Side-chain swaps in a minibinder for an AraC/XylS-type protein

The starting design is a 74-residue minibinder whose three helices lie against a largely helical target, an HTH araC/xylS-type domain-containing protein from Enterobacterales. All structures and binding outcomes here are computed, and none has been measured.

Target sequence: MHDDVINGVLDWVEENINMPISQADVVKKSGYSQRYFQDIFLGKTKLSIAKYILARKLSLSSVLLRLTNLSVFEISTIYSFHSQ

Starting design: SNEEEFKEILKALKNPEIKKAVTDKLKELAAEEVEANRELIKKMGFSDDDIKELVEVVKEHVALDVDKLVAQVN

The two are predicted to dock like this:
Amino acid sequence: MHDDVINGVLDWVEENINMPISQADVVKKSGYSQRYFQDIFLGKTKLSIAKYILARKLSLSSVLLRLTNLSVFEISTIYSFHSQ
Amino acid sequence: SNEEEFKEILKALKNPEIKKAVTDKLKELAAEEVEANRELIKKMGFSDDDIKELVEVVKEHVALDVDKLVAQVN
Repeated sequence: MHDDVINGVLDWVEENINMPISQADVVKKSGYSQRYFQDIFLGKTKLSIAKYILARKLSLSSVLLRLTNLSVFEISTIYSFHSQ
Repeated sequence: SNEEEFKEILKALKNPEIKKAVTDKLKELAAEEVEANRELIKKMGFSDDDIKELVEVVKEHVALDVDKLVAQVN
């Protein structure tokens, strides 16, 4: 019954992950009390809200920045090592 | 020009062998970045056990994020 709220909050986090969002912002977006939503969020995601936000920022930072900075040399090196 | 280069990189990643090799490298780099920021992350209130879990979660997220980007390019 709470899956729609949680999924809506997760979508909102994705849309706003490039902004300085906090645990409090996420709880406010849910419309639930902090303690209640923290429990539901942990049950659904297996992560605390704070840990989830940090993991999303770290993954997207790594993927987007490093893929945009990959060069032909780096791809060639990765391919040669992997296929030889 | 940079956007075009990025799209060409994503198109190359449609090859599963290249995608796996690049994804594995990105996972390694992401883990290194978490470790390089260990003290900052601890100041945010995370324990050493939390950081260990974070490394594994971030690696999993990297793979999913690569798949999502590759799926979106023509």

The binder's first helix meets target Leu67, Thr68, Leu70 and Ile75. Its second runs from target His82 past Arg66 to Leu54, and its third follows the target from Leu47 to Leu64, with salt bridges to Lys51 and Arg56. Each mutant is compared with the parent sequence, meaning the best design so far.

Binder Phe6 rests against target Leu67 and Thr68. Would dropping the phenylalanine 6 to tyrosine mutant mean missing a better binder? No, it is predicted to bind about the same. Tyrosine keeps both contacts, and its hydroxyl seems to add little.

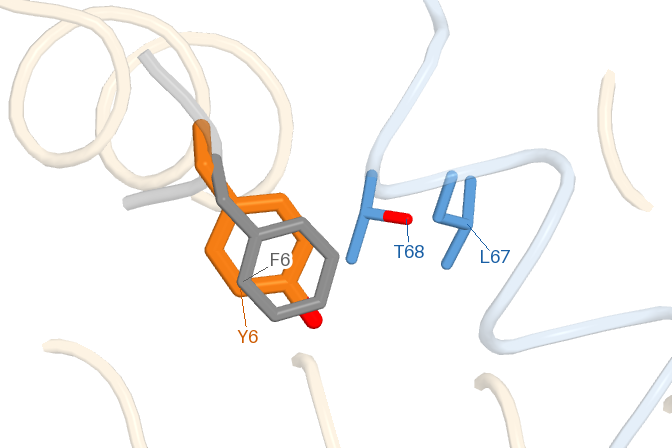
Phenylalanine 6 to tyrosine beside target Leu67 and Thr68, with the old side chain gray, the new one orange and the target's residues blue. These views use one predicted model apiece and draw its polar contacts as dashes; the description keeps to bonds found in a majority of the models.

Binder Asp24 grazes target His82, and binder Ile41 leans on target Leu54. Is aspartate 24 to asparagine with isoleucine 41 to leucine stronger, weaker or unchanged? Much weaker, by prediction. The model cannot place this binder reliably, so no contacts explain how two conservative swaps cost so much.

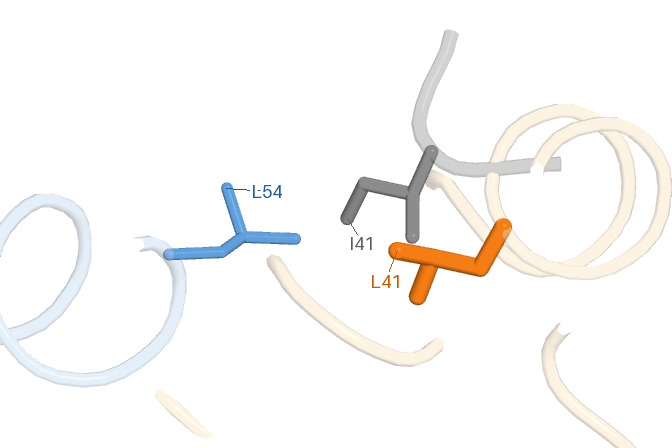
Isoleucine 41 to leucine, with target Leu54.

Binder Ala21 touches target His82, and binder Leu69 touches target Leu64. Is alanine 21 to leucine with leucine 69 to tyrosine predicted to bind more strongly? No, it appears weaker. Both contacts survive, and the tyrosine also reaches target Val63. Binder Lys68 gains a salt bridge to target Glu14 but nears the positive Arg56. The added bulk may fit poorly, though neither swap can be singled out.

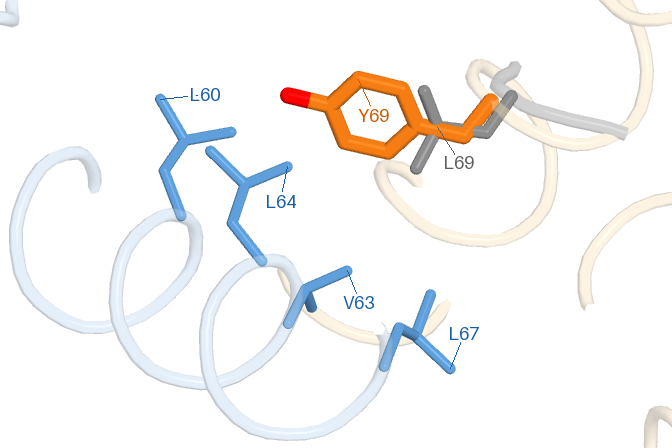
Leucine 69 to tyrosine among target Leu60, Val63, Leu64 and Leu67.

Binder Ile41 meets target Leu54, while binder Glu53 pairs with target Lys51. Would skipping isoleucine 41 to glutamine with glutamate 53 to tyrosine lose us a better binder? No, predicted binding falls sharply. The glutamine only brushes target Leu58, and the tyrosine lies against target Leu47. Giving up a hydrophobic contact and a salt bridge together is a plausible cause.

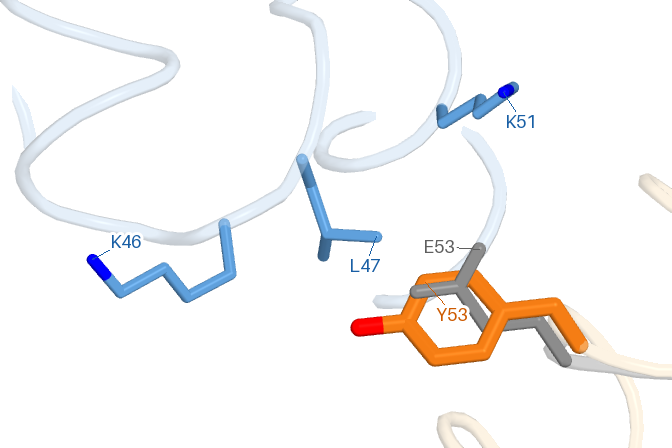
Glutamate 53 to tyrosine near target Lys46, Leu47 and Lys51.

Binder Phe46, in a loop, nestles against target Ala50, Lys51 and Leu54. Where does phenylalanine 46 to tryptophan belong: stronger, weaker or no change? Weaker, in the model. Tryptophan keeps target Lys51 and Leu54 but leaves Ala50, and binder Leu54 loses target Leu58. The larger ring probably disturbs the local fit.

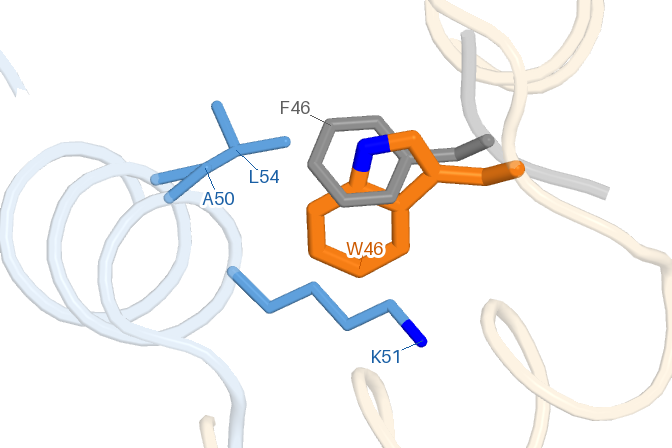
Phenylalanine 46 to tryptophan beside target Ala50, Lys51 and Leu54.

Binder Val22 contacts target Ile78, and binder Phe46 sits as before. Should valine 22 to threonine with phenylalanine 46 to tyrosine bind more strongly? No, it is predicted to bind more weakly. Threonine leaves target Ile78 and only skims Leu67, while tyrosine, like tryptophan, loses Ala50. Each swap adds a hydroxyl at a greasy contact, so either could be responsible.

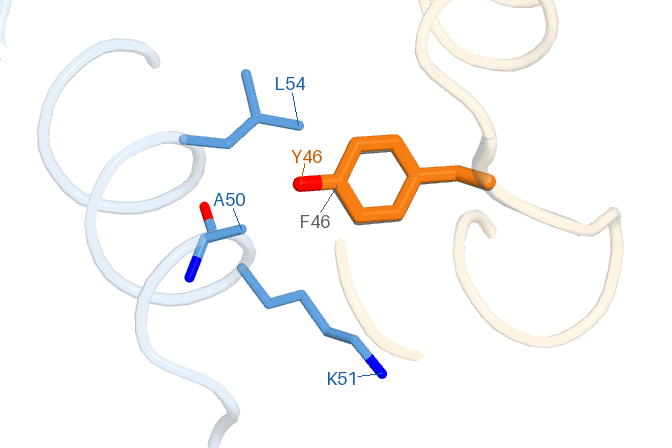
Phenylalanine 46 to tyrosine, with the old binder laid onto the new pose, by target Ala50, Lys51 and Leu54.

Binder Phe6 lies on target Leu67 and Thr68. If we set aside phenylalanine 6 to lysine, do we miss an improvement? No, predicted binding is about the same. Lysine makes only glancing contact with target Thr68, which suggests the ring is dispensable.

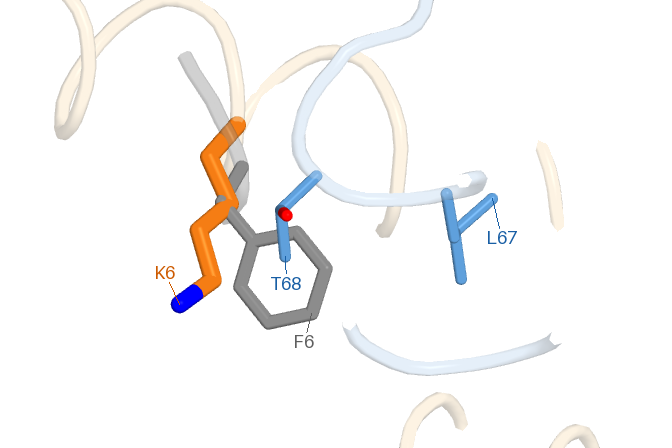
Phenylalanine 6 to lysine near target Leu67 and Thr68.

Binder Glu17 just reaches target His82 and Ser83. Is glutamate 17 to alanine stronger, weaker or level? Roughly level, by prediction. Alanine settles against target Tyr79, apparently trading one minor contact for another.

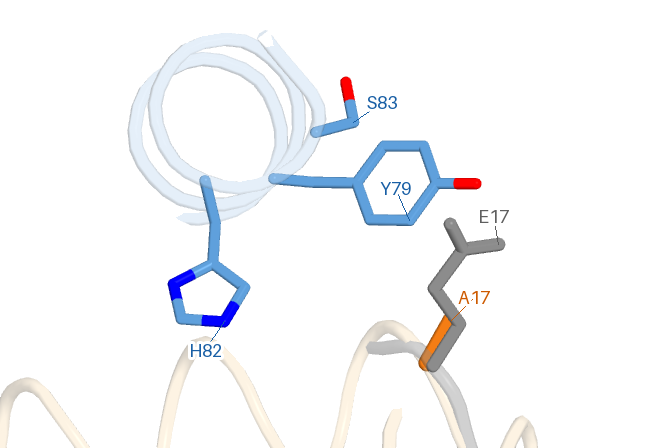
Glutamate 17 to alanine, with target Tyr79, His82 and Ser83.

Binder Ala21 sits against target His82. Is alanine 21 to glutamine predicted to strengthen binding? No, it appears comparable. Glutamine loses that contact and grazes target Phe81, so this spot seems to tolerate a longer polar side chain.

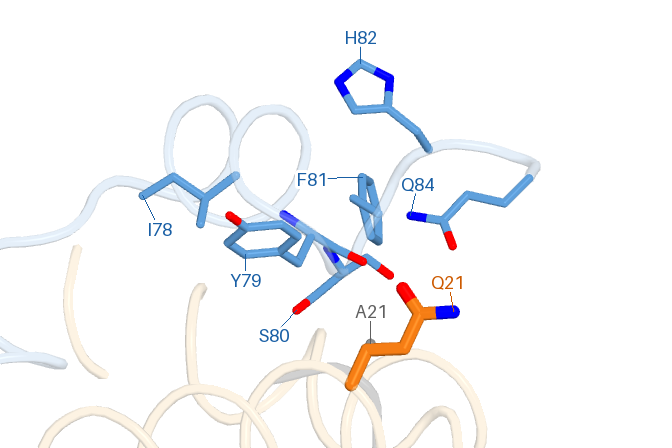
Alanine 21 to glutamine near target Tyr79, Phe81 and His82.

Binder Leu26 lies against target Arg66 and Leu67. Would discarding leucine 26 to arginine cost us a better binder? No, predicted binding declines. Arginine keeps target Leu67 and hydrogen-bonds to the backbone of Ser62, but the binder's Ile9, Ala21 and Leu29 each lose a contact. A positive charge so near target Arg66 is probably unwelcome.

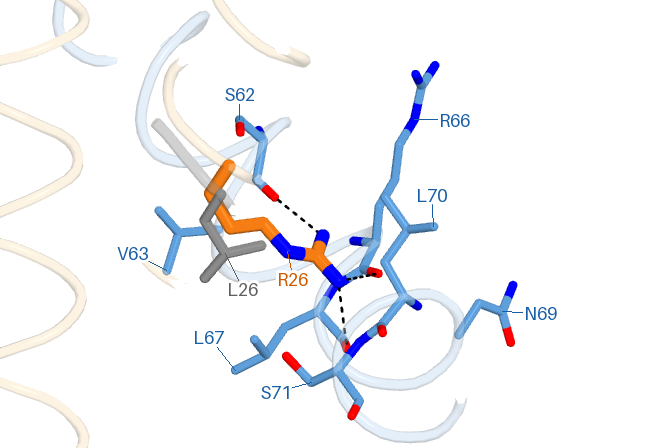
Leucine 26 to arginine among target Ser62, Arg66 and Leu67.

Binder Lys20 has no lasting contact with the target. Which bin takes lysine 20 to glutamate: stronger, weaker or no change? Stronger, by prediction, and this mutant becomes the parent sequence. Glutamate rests against target His82, and binder Asp24 now hydrogen-bonds to the same histidine. Acidic neighbors likely suit its ring, which can donate hydrogen bonds and carry positive charge.

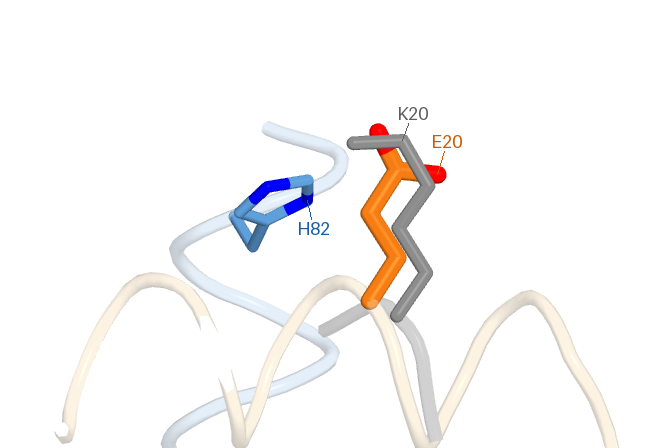
Lysine 20 to glutamate beside target His82.

Binder Ile9 touches target Ile75, and binder Leu29 touches target Arg66. Is isoleucine 9 to valine with leucine 29 to methionine expected to bind more strongly? Yes, it appears to, and both swaps join the parent sequence. Valine keeps target Ile75 and adds Ser71, while methionine stays on Arg66. A smaller branch or a more flexible chain may fit better, but the credit cannot be divided.

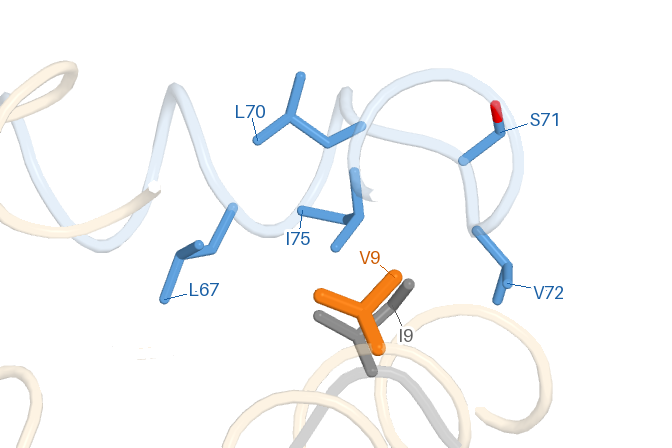
Isoleucine 9 to valine near target Leu70, Ser71 and Ile75.

Binder Val58 faces target Ala55, Leu58 and Ser59. Would leaving out valine 58 to phenylalanine mean missing a better binder? Yes, it is predicted to bind better, and the parent sequence takes it up. The ring covers target Ser59 and Ser62, whose small side chains probably leave room for it. Binder Glu33 gains a hydrogen bond to target Ser62, and binder Met44 reaches target Leu58. Binder Ile41 loses target Leu54 and binder Phe46 loses target Ala50, so those contacts look inessential here.

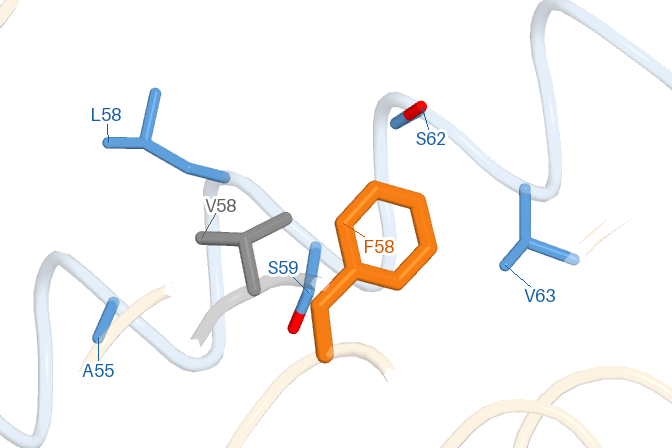
Valine 58 to phenylalanine among target Ala55, Leu58, Ser59 and Ser62.

Binder Glu33 bonds to target Ser62 and Arg66, and binder Leu69 rests on target Val63 and Leu64. Is glutamate 33 to isoleucine with leucine 69 to arginine stronger, weaker or unchanged? Far weaker, in the model, which finds no trustworthy placement. Removing a salt bridge and putting a charge on a hydrophobic patch could each contribute.

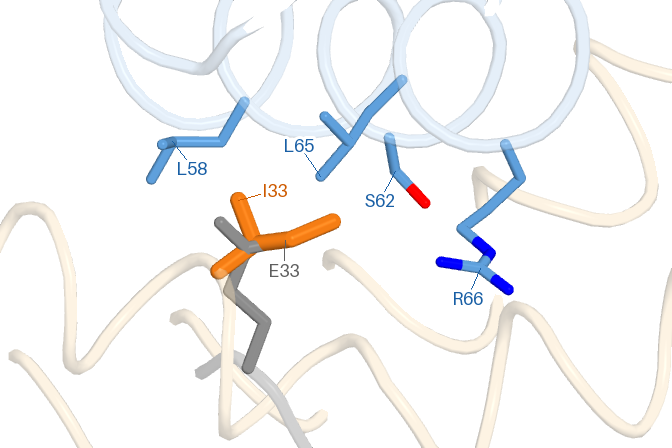
Glutamate 33 to isoleucine, with target Ser62 and Arg66.

Binder Glu8 and Leu10 lightly brush target Val72 and Leu67, respectively. Is glutamate 8 to isoleucine with leucine 10 to methionine predicted to bind more strongly? No, it appears comparable. Both contacts firm up, but binder Met29 loses target Arg66 and binder Val22 loses target Ile75, so gains and losses may cancel.

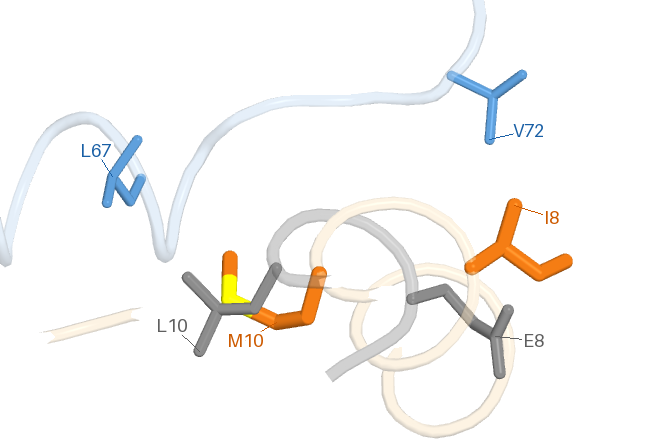
Glutamate 8 to isoleucine and leucine 10 to methionine, with target Val72 and Leu67.

Binder Phe6 now touches target Leu64, Leu67 and Thr68. Would passing over phenylalanine 6 to glutamine forfeit an improvement? No, predicted binding stays about the same. Glutamine gives up both leucines but hydrogen-bonds to the backbone of target Thr68, again suggesting a permissive position.

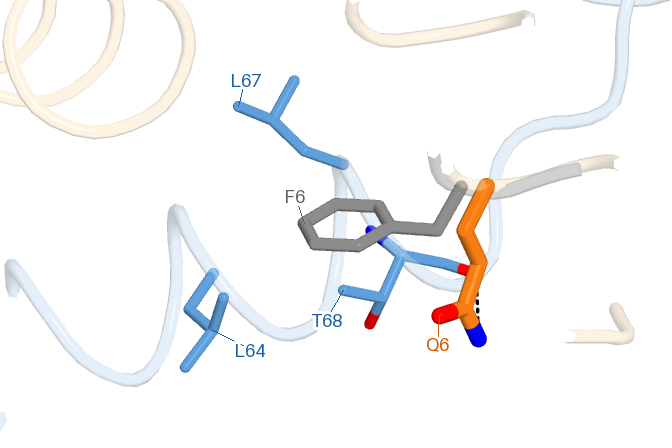
Phenylalanine 6 to glutamine near target Leu64, Leu67 and Thr68.

Binder Glu33 hydrogen-bonds to target Ser62 and forms a salt bridge with target Arg66. Does glutamate 33 to aspartate sort as stronger, weaker or no change? Essentially no change, by prediction. The shorter acid loses Ser62 but keeps Arg66, so the charge likely matters more than the hydrogen bond.

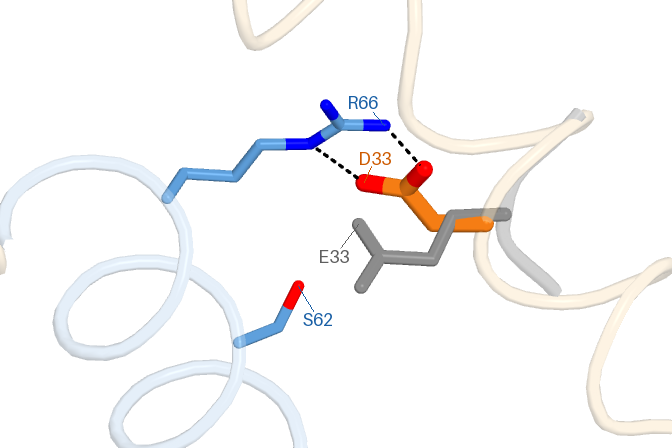
Glutamate 33 to aspartate beside target Ser62 and Arg66.

The best design carries isoleucine 9 to valine, lysine 20 to glutamate, leucine 29 to methionine and valine 58 to phenylalanine. It is predicted to bind far better than the starting design, with a confidently modelled interface.

Final design: SNEEEFKEVLKALKNPEIKEAVTDKLKEMAAEEVEANRELIKKMGFSDDDIKELVEVFKEHVALDVDKLVAQVN

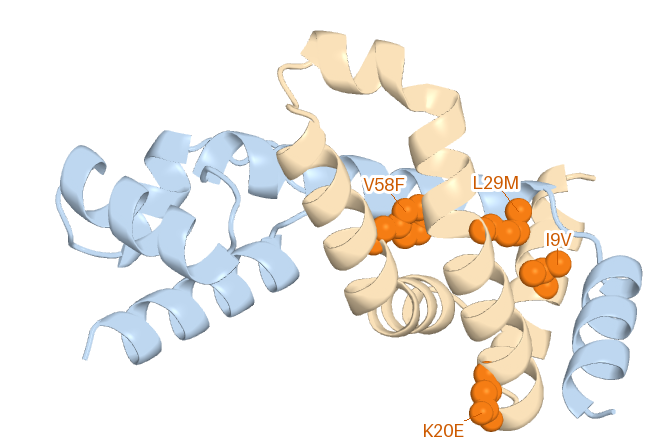
The final complex, with the target pale blue, the binder pale orange and side chains that differ from the start as orange spheres.

For this target, the predictions favor hydrophobic cover along its central helix, flanked by well-placed acids. On the binder, that means phenylalanine at 58 over target Ser59 and Ser62, phenylalanine at 46 by target Lys51 and Leu54, and leucine at 26 by target Arg66. Glutamate at binder position 20 suits target His82, and either acid at 33 serves target Arg66. Binder Asp50 and Asp65 keep salt bridges to target Lys51 and Arg56, though neither is tested. Binder Val9 and Met29 are favored as a pair, while position 6 accepts varied side chains, 17 accepts alanine and 21 accepts glutamine.

The predictions argue against arginine at binder position 26 and a larger ring at 46. They also counsel caution at binder positions 22, 24, 41, 53 and 69, and with removing the acid at 33, although that evidence comes only from paired swaps.